# Redesigning a nanobody against the 20 kDa chaperonin

The target is the 20 kDa chloroplastic chaperonin from Paramecium, possibly just one domain of it.

Target sequence: MQQFKRLVPLMNRVLIKKLEVPTKTQSGILLNSGETKNPAGVVIEAGEGYYDHKGEFVKICVKVGDTVLLPDFGGQKVKVSGQELLIFRDTDLLGILSR

Starting nanobody, numbered sequentially along the chain: EVQLQASGGGLVQAGGSLRLSCAASGRTGNIYHSAWFRQAPGKEREFVTAIQSIYGSTSYTDSVKGRFTISRDNAKNTVYLEMNSLKPEDTAVYYCATSDVYSRDPGGAPFDYAYWGQGTQVTVSS

Structure prediction before any mutation:
Amino acid sequence: MQQFKRLVPLMNRVLIKKLEVPTKTQSGILLNSGETKNPAGVVIEAGEGYYDHKGEFVKICVKVGDTVLLPDFGGQKVKVSGQELLIFRDTDLLGILSR
Amino acid sequence: EVQLQASGGGLVQAGGSLRLSCAASGRTGNIYHSAWFRQAPGKEREFVTAIQSIYGSTSYTDSVKGRFTISRDNAKNTVYLEMNSLKPEDTAVYYCATSDVYSRDPGGAPFDYAYWGQGTQVTVSS
């Protein structure tokens, strides 16, 4: 059975791996008791962009390796090489997180 | 926090084979790259091979291509190094390392890796 090696998102789509949220801090204190999900993810692949209504090219606003803030809902679930990933449009992402 | 335990080293005759293991524990879900490095006495630690956790792509230093194979078992959170056709020049302490910073291709520099195992000695007699 053949397996695909890579998913390349089209247009302004972005392939995201959600970050795992620790249940405890290094000191053992609980964080995020389940009220909020993993609100951040890492960009695994990003599309090139798309042409808008006026024919102008709109470049995608994130790049591979960026950590992005995700909405509470949305994203198409997909499995790639046994990994559960999400596809979003870049316009649905809330922001780029930096250190 | 990720803890790594390397094992499987030993003494083997030239032309022989060994299989190294690197078991990961802790926050293993954010491991994006795993690598093996080695350090011979009196030499700098050098890159041997790496594997990327999302797509499973691999890279190898030239001196081991065709002889060494890196693989991973996600269910066991373990990375393996199959070493065949061993030469005396492969004698070194082998270290496994992991990175929680994603890039499409695995990096080959030690500073790219945040977590390191204790190392396991491989000795190849002539």

Nothing was measured in a lab, so every structure and outcome here is a computed prediction.

## Design 1: Gly29Lys + Tyr102Met

Gly29Lys + Tyr102Met weakened predicted affinity for the target. In the starting nanobody, Gly29 in CDR1 made a backbone hydrogen bond to target Glu20, while Tyr102 in CDR3 rested on the target's Val42, Ile44 and Val64. The variant could not be placed on the target with confidence. A flexible methionine may cover that hydrophobic patch less well than a flat ring, but either substitution could have been responsible. The starting sequence remained the baseline.

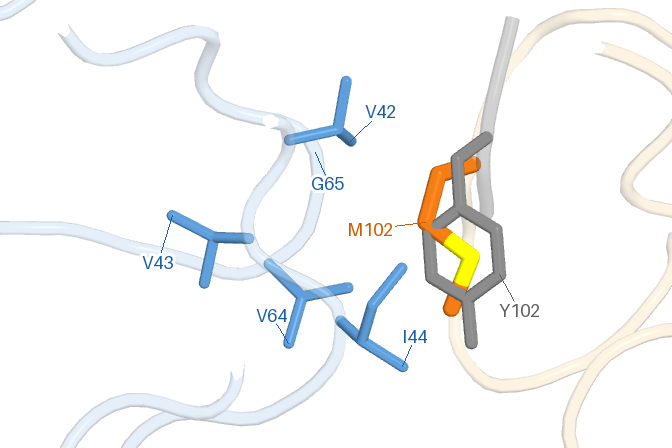
Tyr102Met near target Val42, Ile44 and Val64, with the old side chain in gray, the new one in orange and target residues in blue. These views use one predicted model apiece and draw its polar contacts as dashes; the text follows the consensus of the predictions, so the two can differ.

## Design 2: Gly29Ala + Asn30Asp + Tyr32Leu + Ser99Thr

Relative to the baseline, Gly29Ala + Asn30Asp + Tyr32Leu + Ser99Thr was predicted to be about neutral for binding. In CDR1, Ala29 lay against target Glu20 but lacked the hydrogen bond Gly29 had made. Asp30 contacted target Leu19 and hydrogen-bonded to the Glu20 backbone, where Asn30 had only grazed both, though it also brought two negative charges together. Leu32 settled on target Val42, and position 99 in CDR3 stayed clear of the interface.

Elsewhere, binder Ile54 reached target Lys17, and binder Asp100 formed a salt bridge with target Arg99. Gains and losses may have cancelled, and the baseline stood.

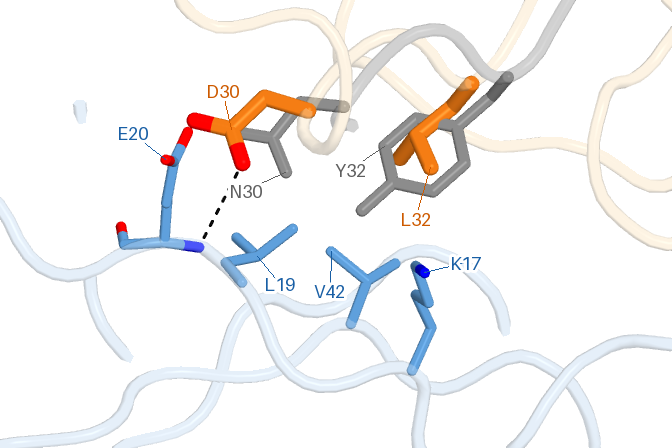
Asn30Asp and Tyr32Leu beside target Lys17, Leu19, Glu20 and Val42.

## Design 3: Tyr32Leu

With Tyr32Leu alone, the binder was predicted to bind better. Tyr32 had only brushed the target's Lys17, Leu19 and Val42, whereas leucine packed against Val42, a natural partner for an aliphatic side chain. Binder Asn30 also gained contact with target Leu19, and binder Ile54 with target Lys17, suggesting that the smaller residue let the loops sit closer. This became the baseline.

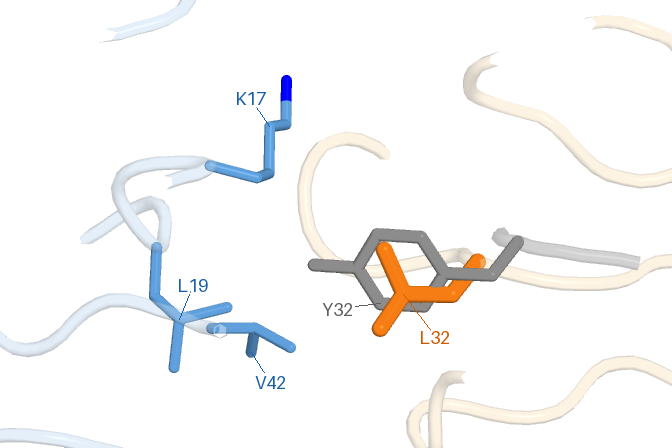
Tyr32Leu with target Lys17, Leu19 and Val42.

## Design 4: Gln52Asn + Ala109Arg

Once Gln52Asn + Ala109Arg was in the sequence, predicted affinity was higher. The first substitution shortened an amide side chain in CDR2, and the second added a positive charge to CDR3. Neither position held a consistent contact with the target before or after, so the contacts do not explain the gain. Both were carried forward.

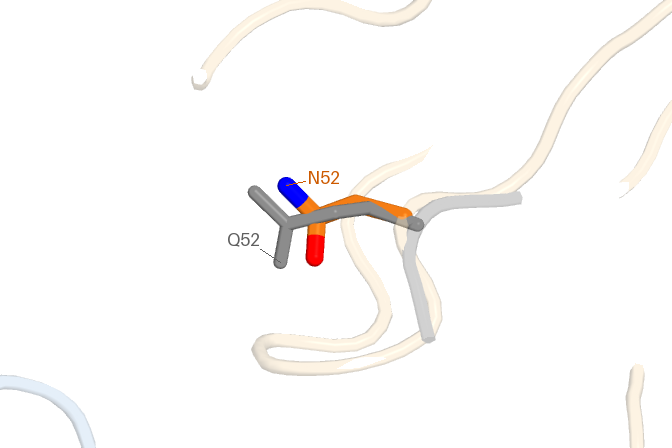
Gln52Asn, with no target residue near enough to draw.

## Design 5: Tyr55Phe

The binder with Tyr55Phe was a weaker predicted hit than the baseline. Tyr55 in CDR2 sat among the target's Lys5, Arg6, Ile44, Glu45 and Val80 and hydrogen-bonded to Glu45. Phenylalanine kept the other contacts but lost those with Glu45. Since the two residues differ only by a hydroxyl, that hydrogen bond probably matters. Tyrosine stayed.

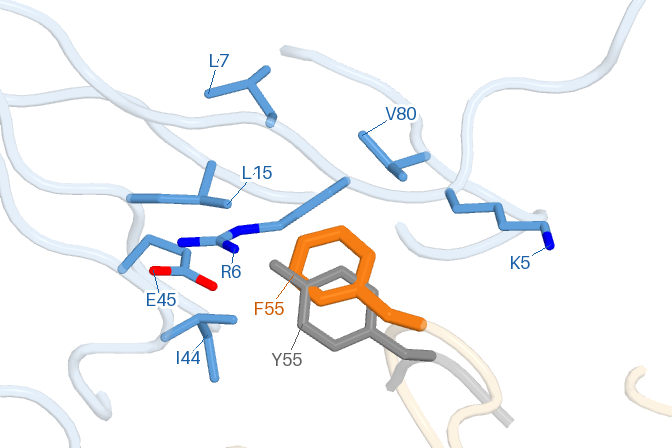
Tyr55Phe among target Lys5, Arg6, Ile44, Glu45 and Val80.

## Design 6: Asn30Met + Leu32Tyr + Ile54Tyr + Tyr102Ile

Asn30Met + Leu32Tyr + Ile54Tyr + Tyr102Ile sharply weakened predicted affinity, and no reliable binding pose emerged. In the baseline, Asn30 hydrogen-bonded to the backbone of target Glu20, something a methionine side chain cannot readily do. Leu32 touched target Val42, and Ile54 in CDR2 touched target Lys17 and Ile44, so the two new tyrosines may have crowded these sites. The ring at position 102 was gone too. The blame cannot be divided, and nothing was kept.

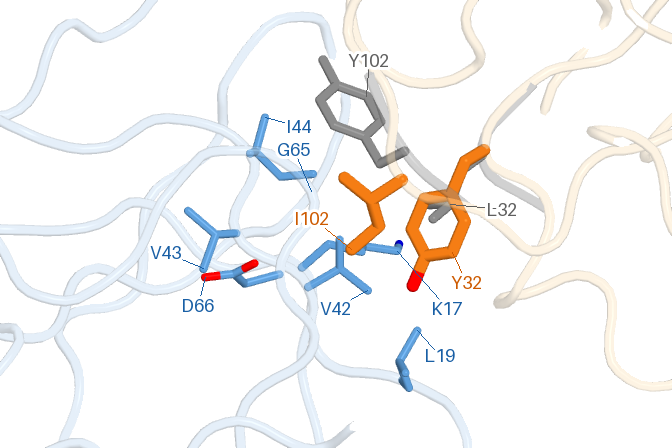
Tyr102Ile and Leu32Tyr laid onto the earlier design's pose, near target Lys17, Leu19, Val42 and Ile44.

## Design 7: Arg27Met + Tyr55Leu + Asp100Glu + Tyr102Phe

Arg27Met + Tyr55Leu + Asp100Glu + Tyr102Phe was predicted to be highly detrimental to binding. Arg27 in CDR1 had lain against target Glu20 and Pro22, while Asp100 in CDR3 had only skimmed target Arg99. Leucine at 55 removed both the ring and the hydroxyl, and phenylalanine at 102 removed a second hydroxyl. Without a trustworthy pose, this says little about whether Tyr102Phe would be tolerated alone. The baseline was unchanged.

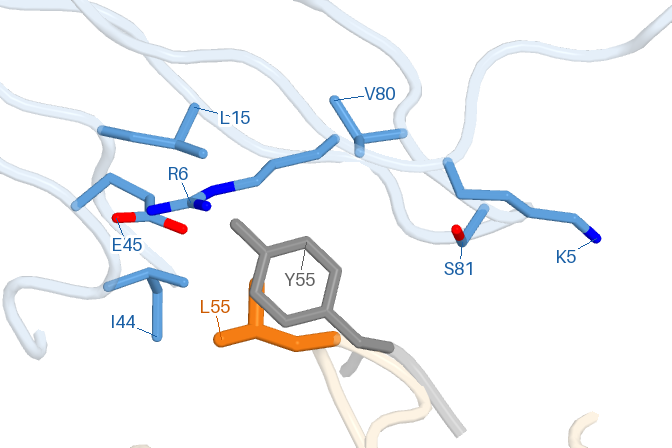
Tyr55Leu near target Lys5, Arg6, Ile44, Glu45 and Val80.

## Design 8: Asn30Lys

With Asn30Lys in place, the binder was expected to bind worse. Asn30 had packed against target Leu19 and Glu20 and hydrogen-bonded to the Glu20 backbone. A lysine might seem a good match for a glutamate, but it made no lasting contact, and binder Gly29 lost its own hydrogen bond to Glu20. The site appears to suit a short polar side chain that reaches the backbone, so asparagine was retained.

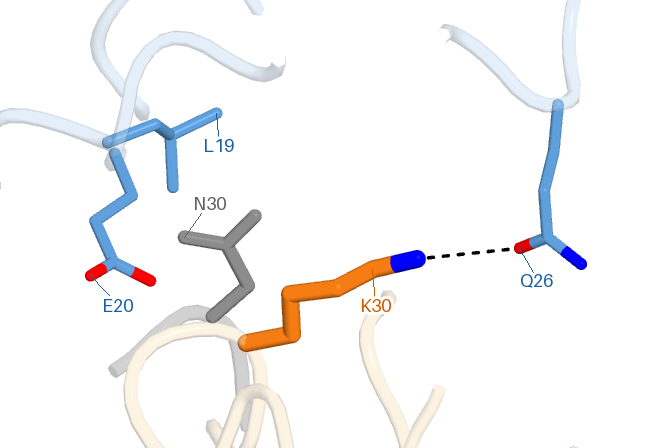
Asn30Lys with target Leu19, Glu20 and Gln26.

## Design 9: Tyr55Ile + Tyr102Met

Once Tyr55Ile + Tyr102Met was introduced, predicted affinity was much lower. Both tyrosines had touched target Ile44, with Tyr55 extending to Glu45 and Tyr102 to Val42 and Val64. The replacements were hydrophobic, but offered neither a broad aromatic face nor a hydroxyl for Glu45. That may be why no convincing pose was found. Both were dropped.

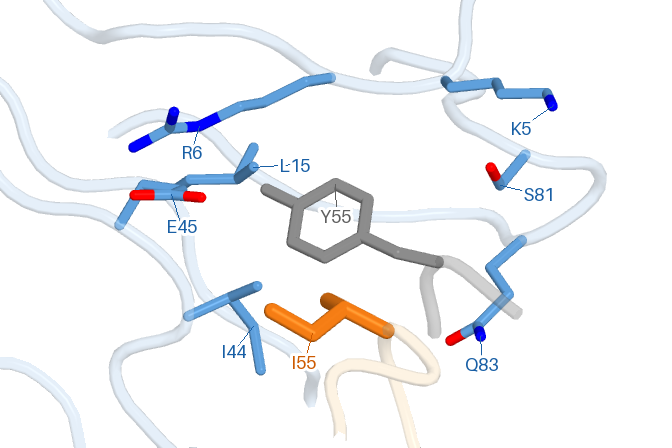
Tyr55Ile near target Lys5, Arg6, Ile44 and Glu45.

## Design 10: Asn30His

The binder with Asn30His came out as a weaker predicted hit. Histidine still touched target Leu19 and Glu20, but the hydrogen bond to the Glu20 backbone disappeared. Asparagine and the similarly sized aspartate had both made that bond, while lysine and histidine had not, which suggests that reach and geometry count for more here than simply filling space. The baseline kept Asn30.

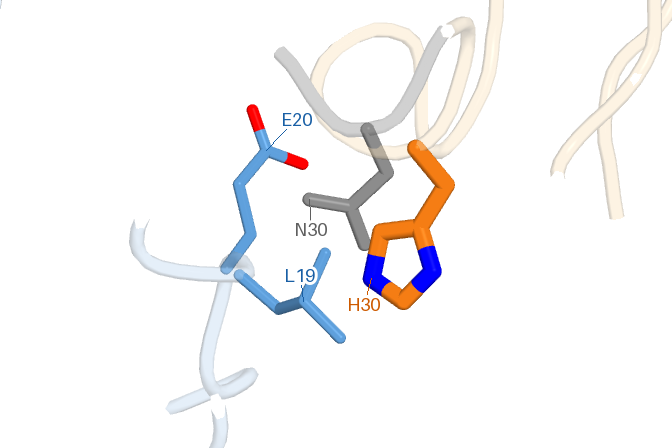
Asn30His against target Leu19 and Glu20.

## Design 11: Thr28Arg + Tyr55Ile + Val101Asp + Tyr102Ser

Thr28Arg + Tyr55Ile + Val101Asp + Tyr102Ser cut predicted affinity heavily. Thr28 in CDR1 had been on the fringe of target Glu20, and Val101 in CDR3 on the fringe of target Arg99. The new charges complemented those neighbors on paper, but the binder's position became uncertain. Losing both tyrosines is the likelier cause, with serine too small and polar to cover target Val42, Ile44 and Val64. None of these was adopted.

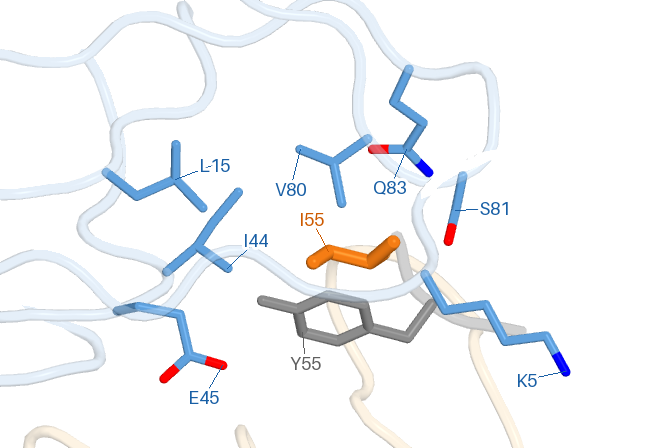
Tyr55Ile with target Lys5, Ile44, Glu45 and Val80.

## Design 12: Tyr55Arg + Tyr102Glu

Compared with the baseline, Tyr55Arg + Tyr102Glu was predicted to be very damaging to binding, and it gave no dependable pose. Arginine at 55 could in principle pair with target Glu45, but it would also sit near the positive Lys5 and Arg6 of the target. Glutamate at 102 would put a charge where the ring had covered hydrophobic side chains. Either mismatch could have contributed, and the baseline held.

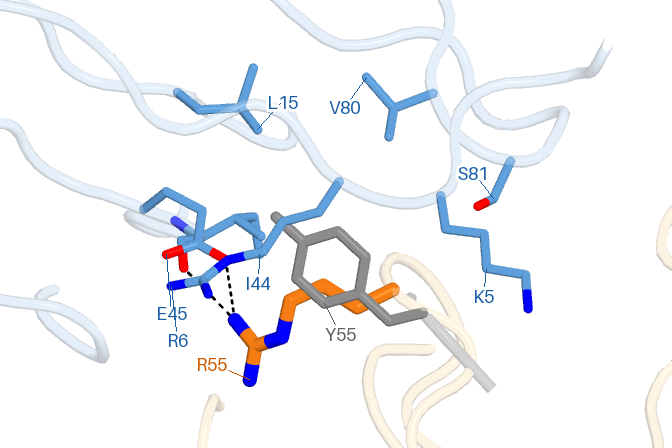
Tyr55Arg near target Lys5, Arg6, Ile44 and Glu45.

## Design 13: Ser53Gly + Tyr102Gly

With Ser53Gly + Tyr102Gly, the binder was predicted to bind far worse, and its placement was unresolved. Ser53 in CDR2 had made a backbone hydrogen bond to target Gln83. Glycine at 102 left no side chain for the target's Val42, Ile44 and Val64, and the two glycines may also have loosened their loops. The pair was discarded.

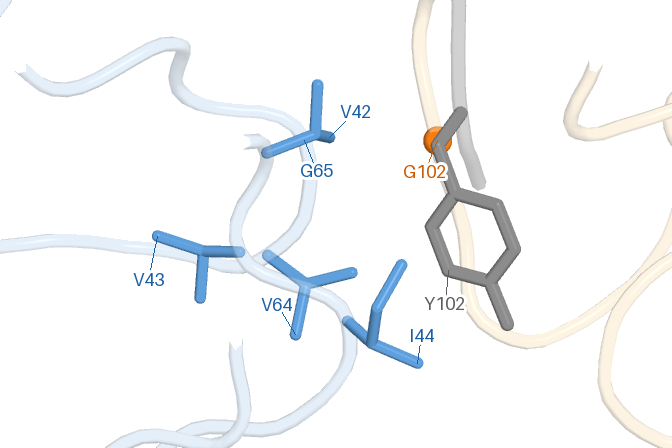
Tyr102Gly beside target Val42, Ile44 and Val64.

## Design 14: Ser53Ile + Asp100Gly + Tyr102His + Arg104Ser

Once Ser53Ile + Asp100Gly + Tyr102His + Arg104Ser was in, predicted affinity fell steeply. Arg104 in CDR3 had formed a salt bridge with target Glu45, despite lying near the like-charged target Arg6, and serine cannot make one. Histidine put a smaller, more polar ring at 102. The other substitutions affected positions next to target Gln83 and Arg99. No pose was credible enough to separate these effects, and the baseline stayed.

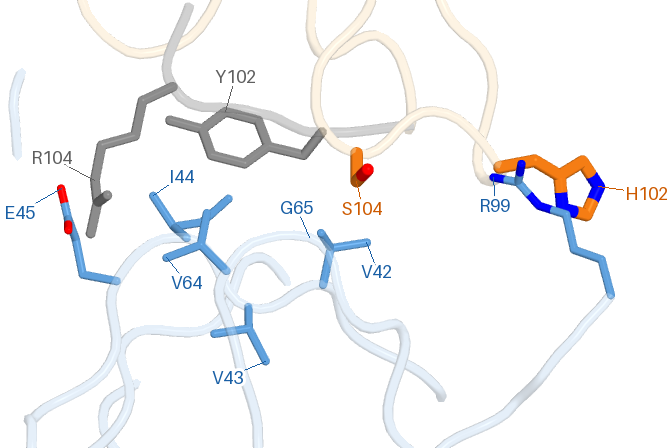
Tyr102His and Arg104Ser laid onto the earlier design's pose, near target Val42, Ile44, Glu45 and Val64.

## Design 15: Ser53Ile + Ser57Thr + Asp100Glu + Val101Lys

The binder with Ser53Ile + Ser57Thr + Asp100Glu + Val101Lys was a stronger predicted hit than the baseline. Ile53 gave up the backbone hydrogen bond to target Gln83 and only grazed that residue. Position 57 in CDR2 remained off the interface, and positions 100 and 101 lost their faint contact with target Arg99.

The new contacts came from unchanged residues: binder Arg27 reached target Val21, and binder Ile54 reached target Leu85. A small shift in the loops may have improved packing, though no single substitution can take the credit. All four entered the baseline.

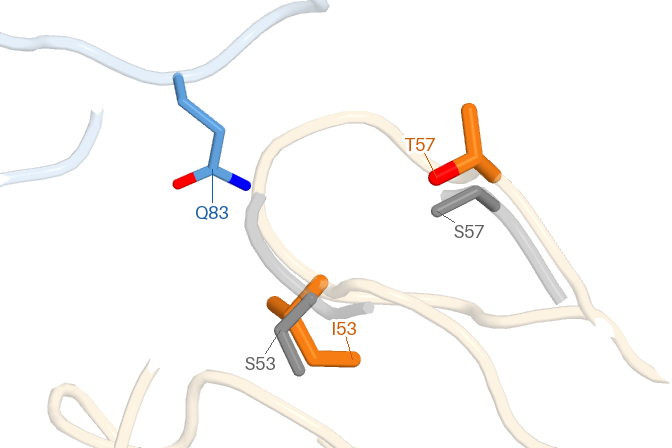
Ser53Ile and Ser57Thr with target Gln83.

## Design 16: Arg109Gly

Arg109Gly left predicted affinity about as it was. Neither residue at this CDR3 position engaged the target, and binder Arg27 lost its contact with target Val21 at no apparent cost. The arginine therefore seemed dispensable in this background, but with no gain from removing it, the baseline kept it.

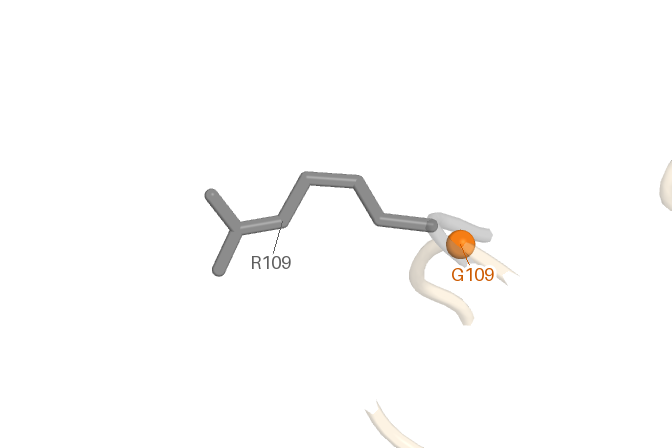
Arg109Gly, with no target residue within drawing range.

## Design 17: Gly108Thr

Gly108Thr was predicted to be beneficial for binding relative to the baseline. This CDR3 position had no stable contact with the target in either form, but binder Arg72, in the framework, gained a hydrogen bond to the backbone of target Ser81. Threonine restricts the backbone more than glycine does and may have steadied the loop, although the contacts do not show how that would affect Arg72. The substitution was carried forward.

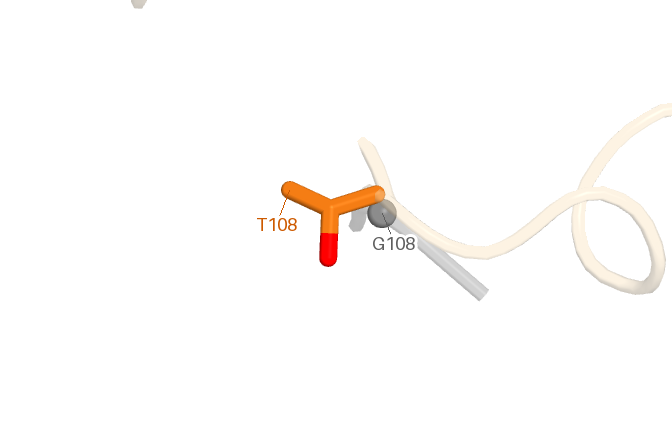
Gly108Thr, with no target residue close enough to show.

## Design 18: Ala114Gly

With Ala114Gly in place, the binder was expected to bind about the same. Position 114 in CDR3 was away from the target with or without its methyl group, consistent with the lack of effect. Alanine stayed.

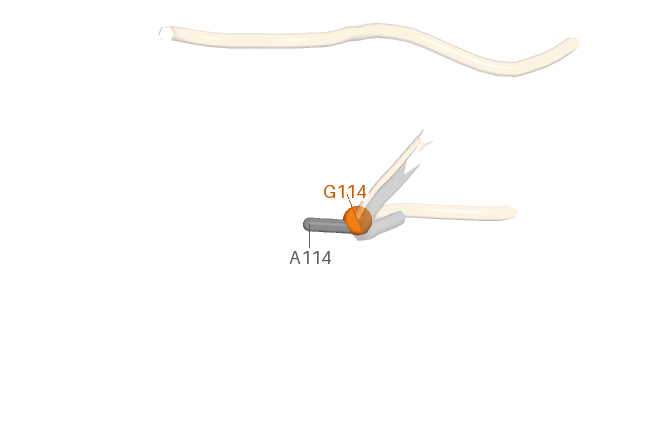
Ala114Gly, with no target residue nearby to draw.

## The best design

Design 17 was the best overall, carrying Tyr32Leu + Gln52Asn + Ser53Ile + Ser57Thr + Asp100Glu + Val101Lys + Gly108Thr + Ala109Arg. It was predicted to bind far better than the starting nanobody, though confidence in its modelled interface was only moderate.

Final sequence: EVQLQASGGGLVQAGGSLRLSCAASGRTGNILHSAWFRQAPGKEREFVTAINIIYGTTSYTDSVKGRFTISRDNAKNTVYLEMNSLKPEDTAVYYCATSEKYSRDPGTRPFDYAYWGQGTQVTVSS

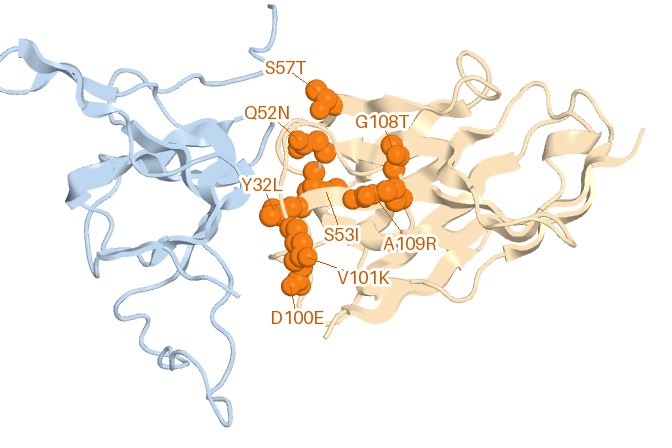
The whole final complex, with the target in pale blue, the binder in pale orange and side chains that differ from the start as orange spheres.

## What this target wants from a binder

The predictions favor two tyrosines around target Ile44. Binder Tyr55 supplies a ring for packing and a hydroxyl for target Glu45, which also forms a salt bridge with binder Arg104. Binder Tyr102 covers target Val42, Ile44 and Val64. Every design that replaced it fared worse, although it was never changed alone.

Around that core, they favor leucine at binder position 32 against target Val42, and asparagine at 30 to hydrogen-bond to the target's Glu20 backbone, alongside binder Gly29. Binder Ile54 packs against target Lys17, Ile44, Gln83 and Leu85, and binder Arg72 reaches the target's Ser81 backbone, though neither was tested in isolation.

The predictions argue against removing the Tyr55 hydroxyl, replacing both tyrosines, or putting larger side chains at 30 or 32. With the core intact, loop positions that make little or no contact are worth varying, since several predicted gains came from them.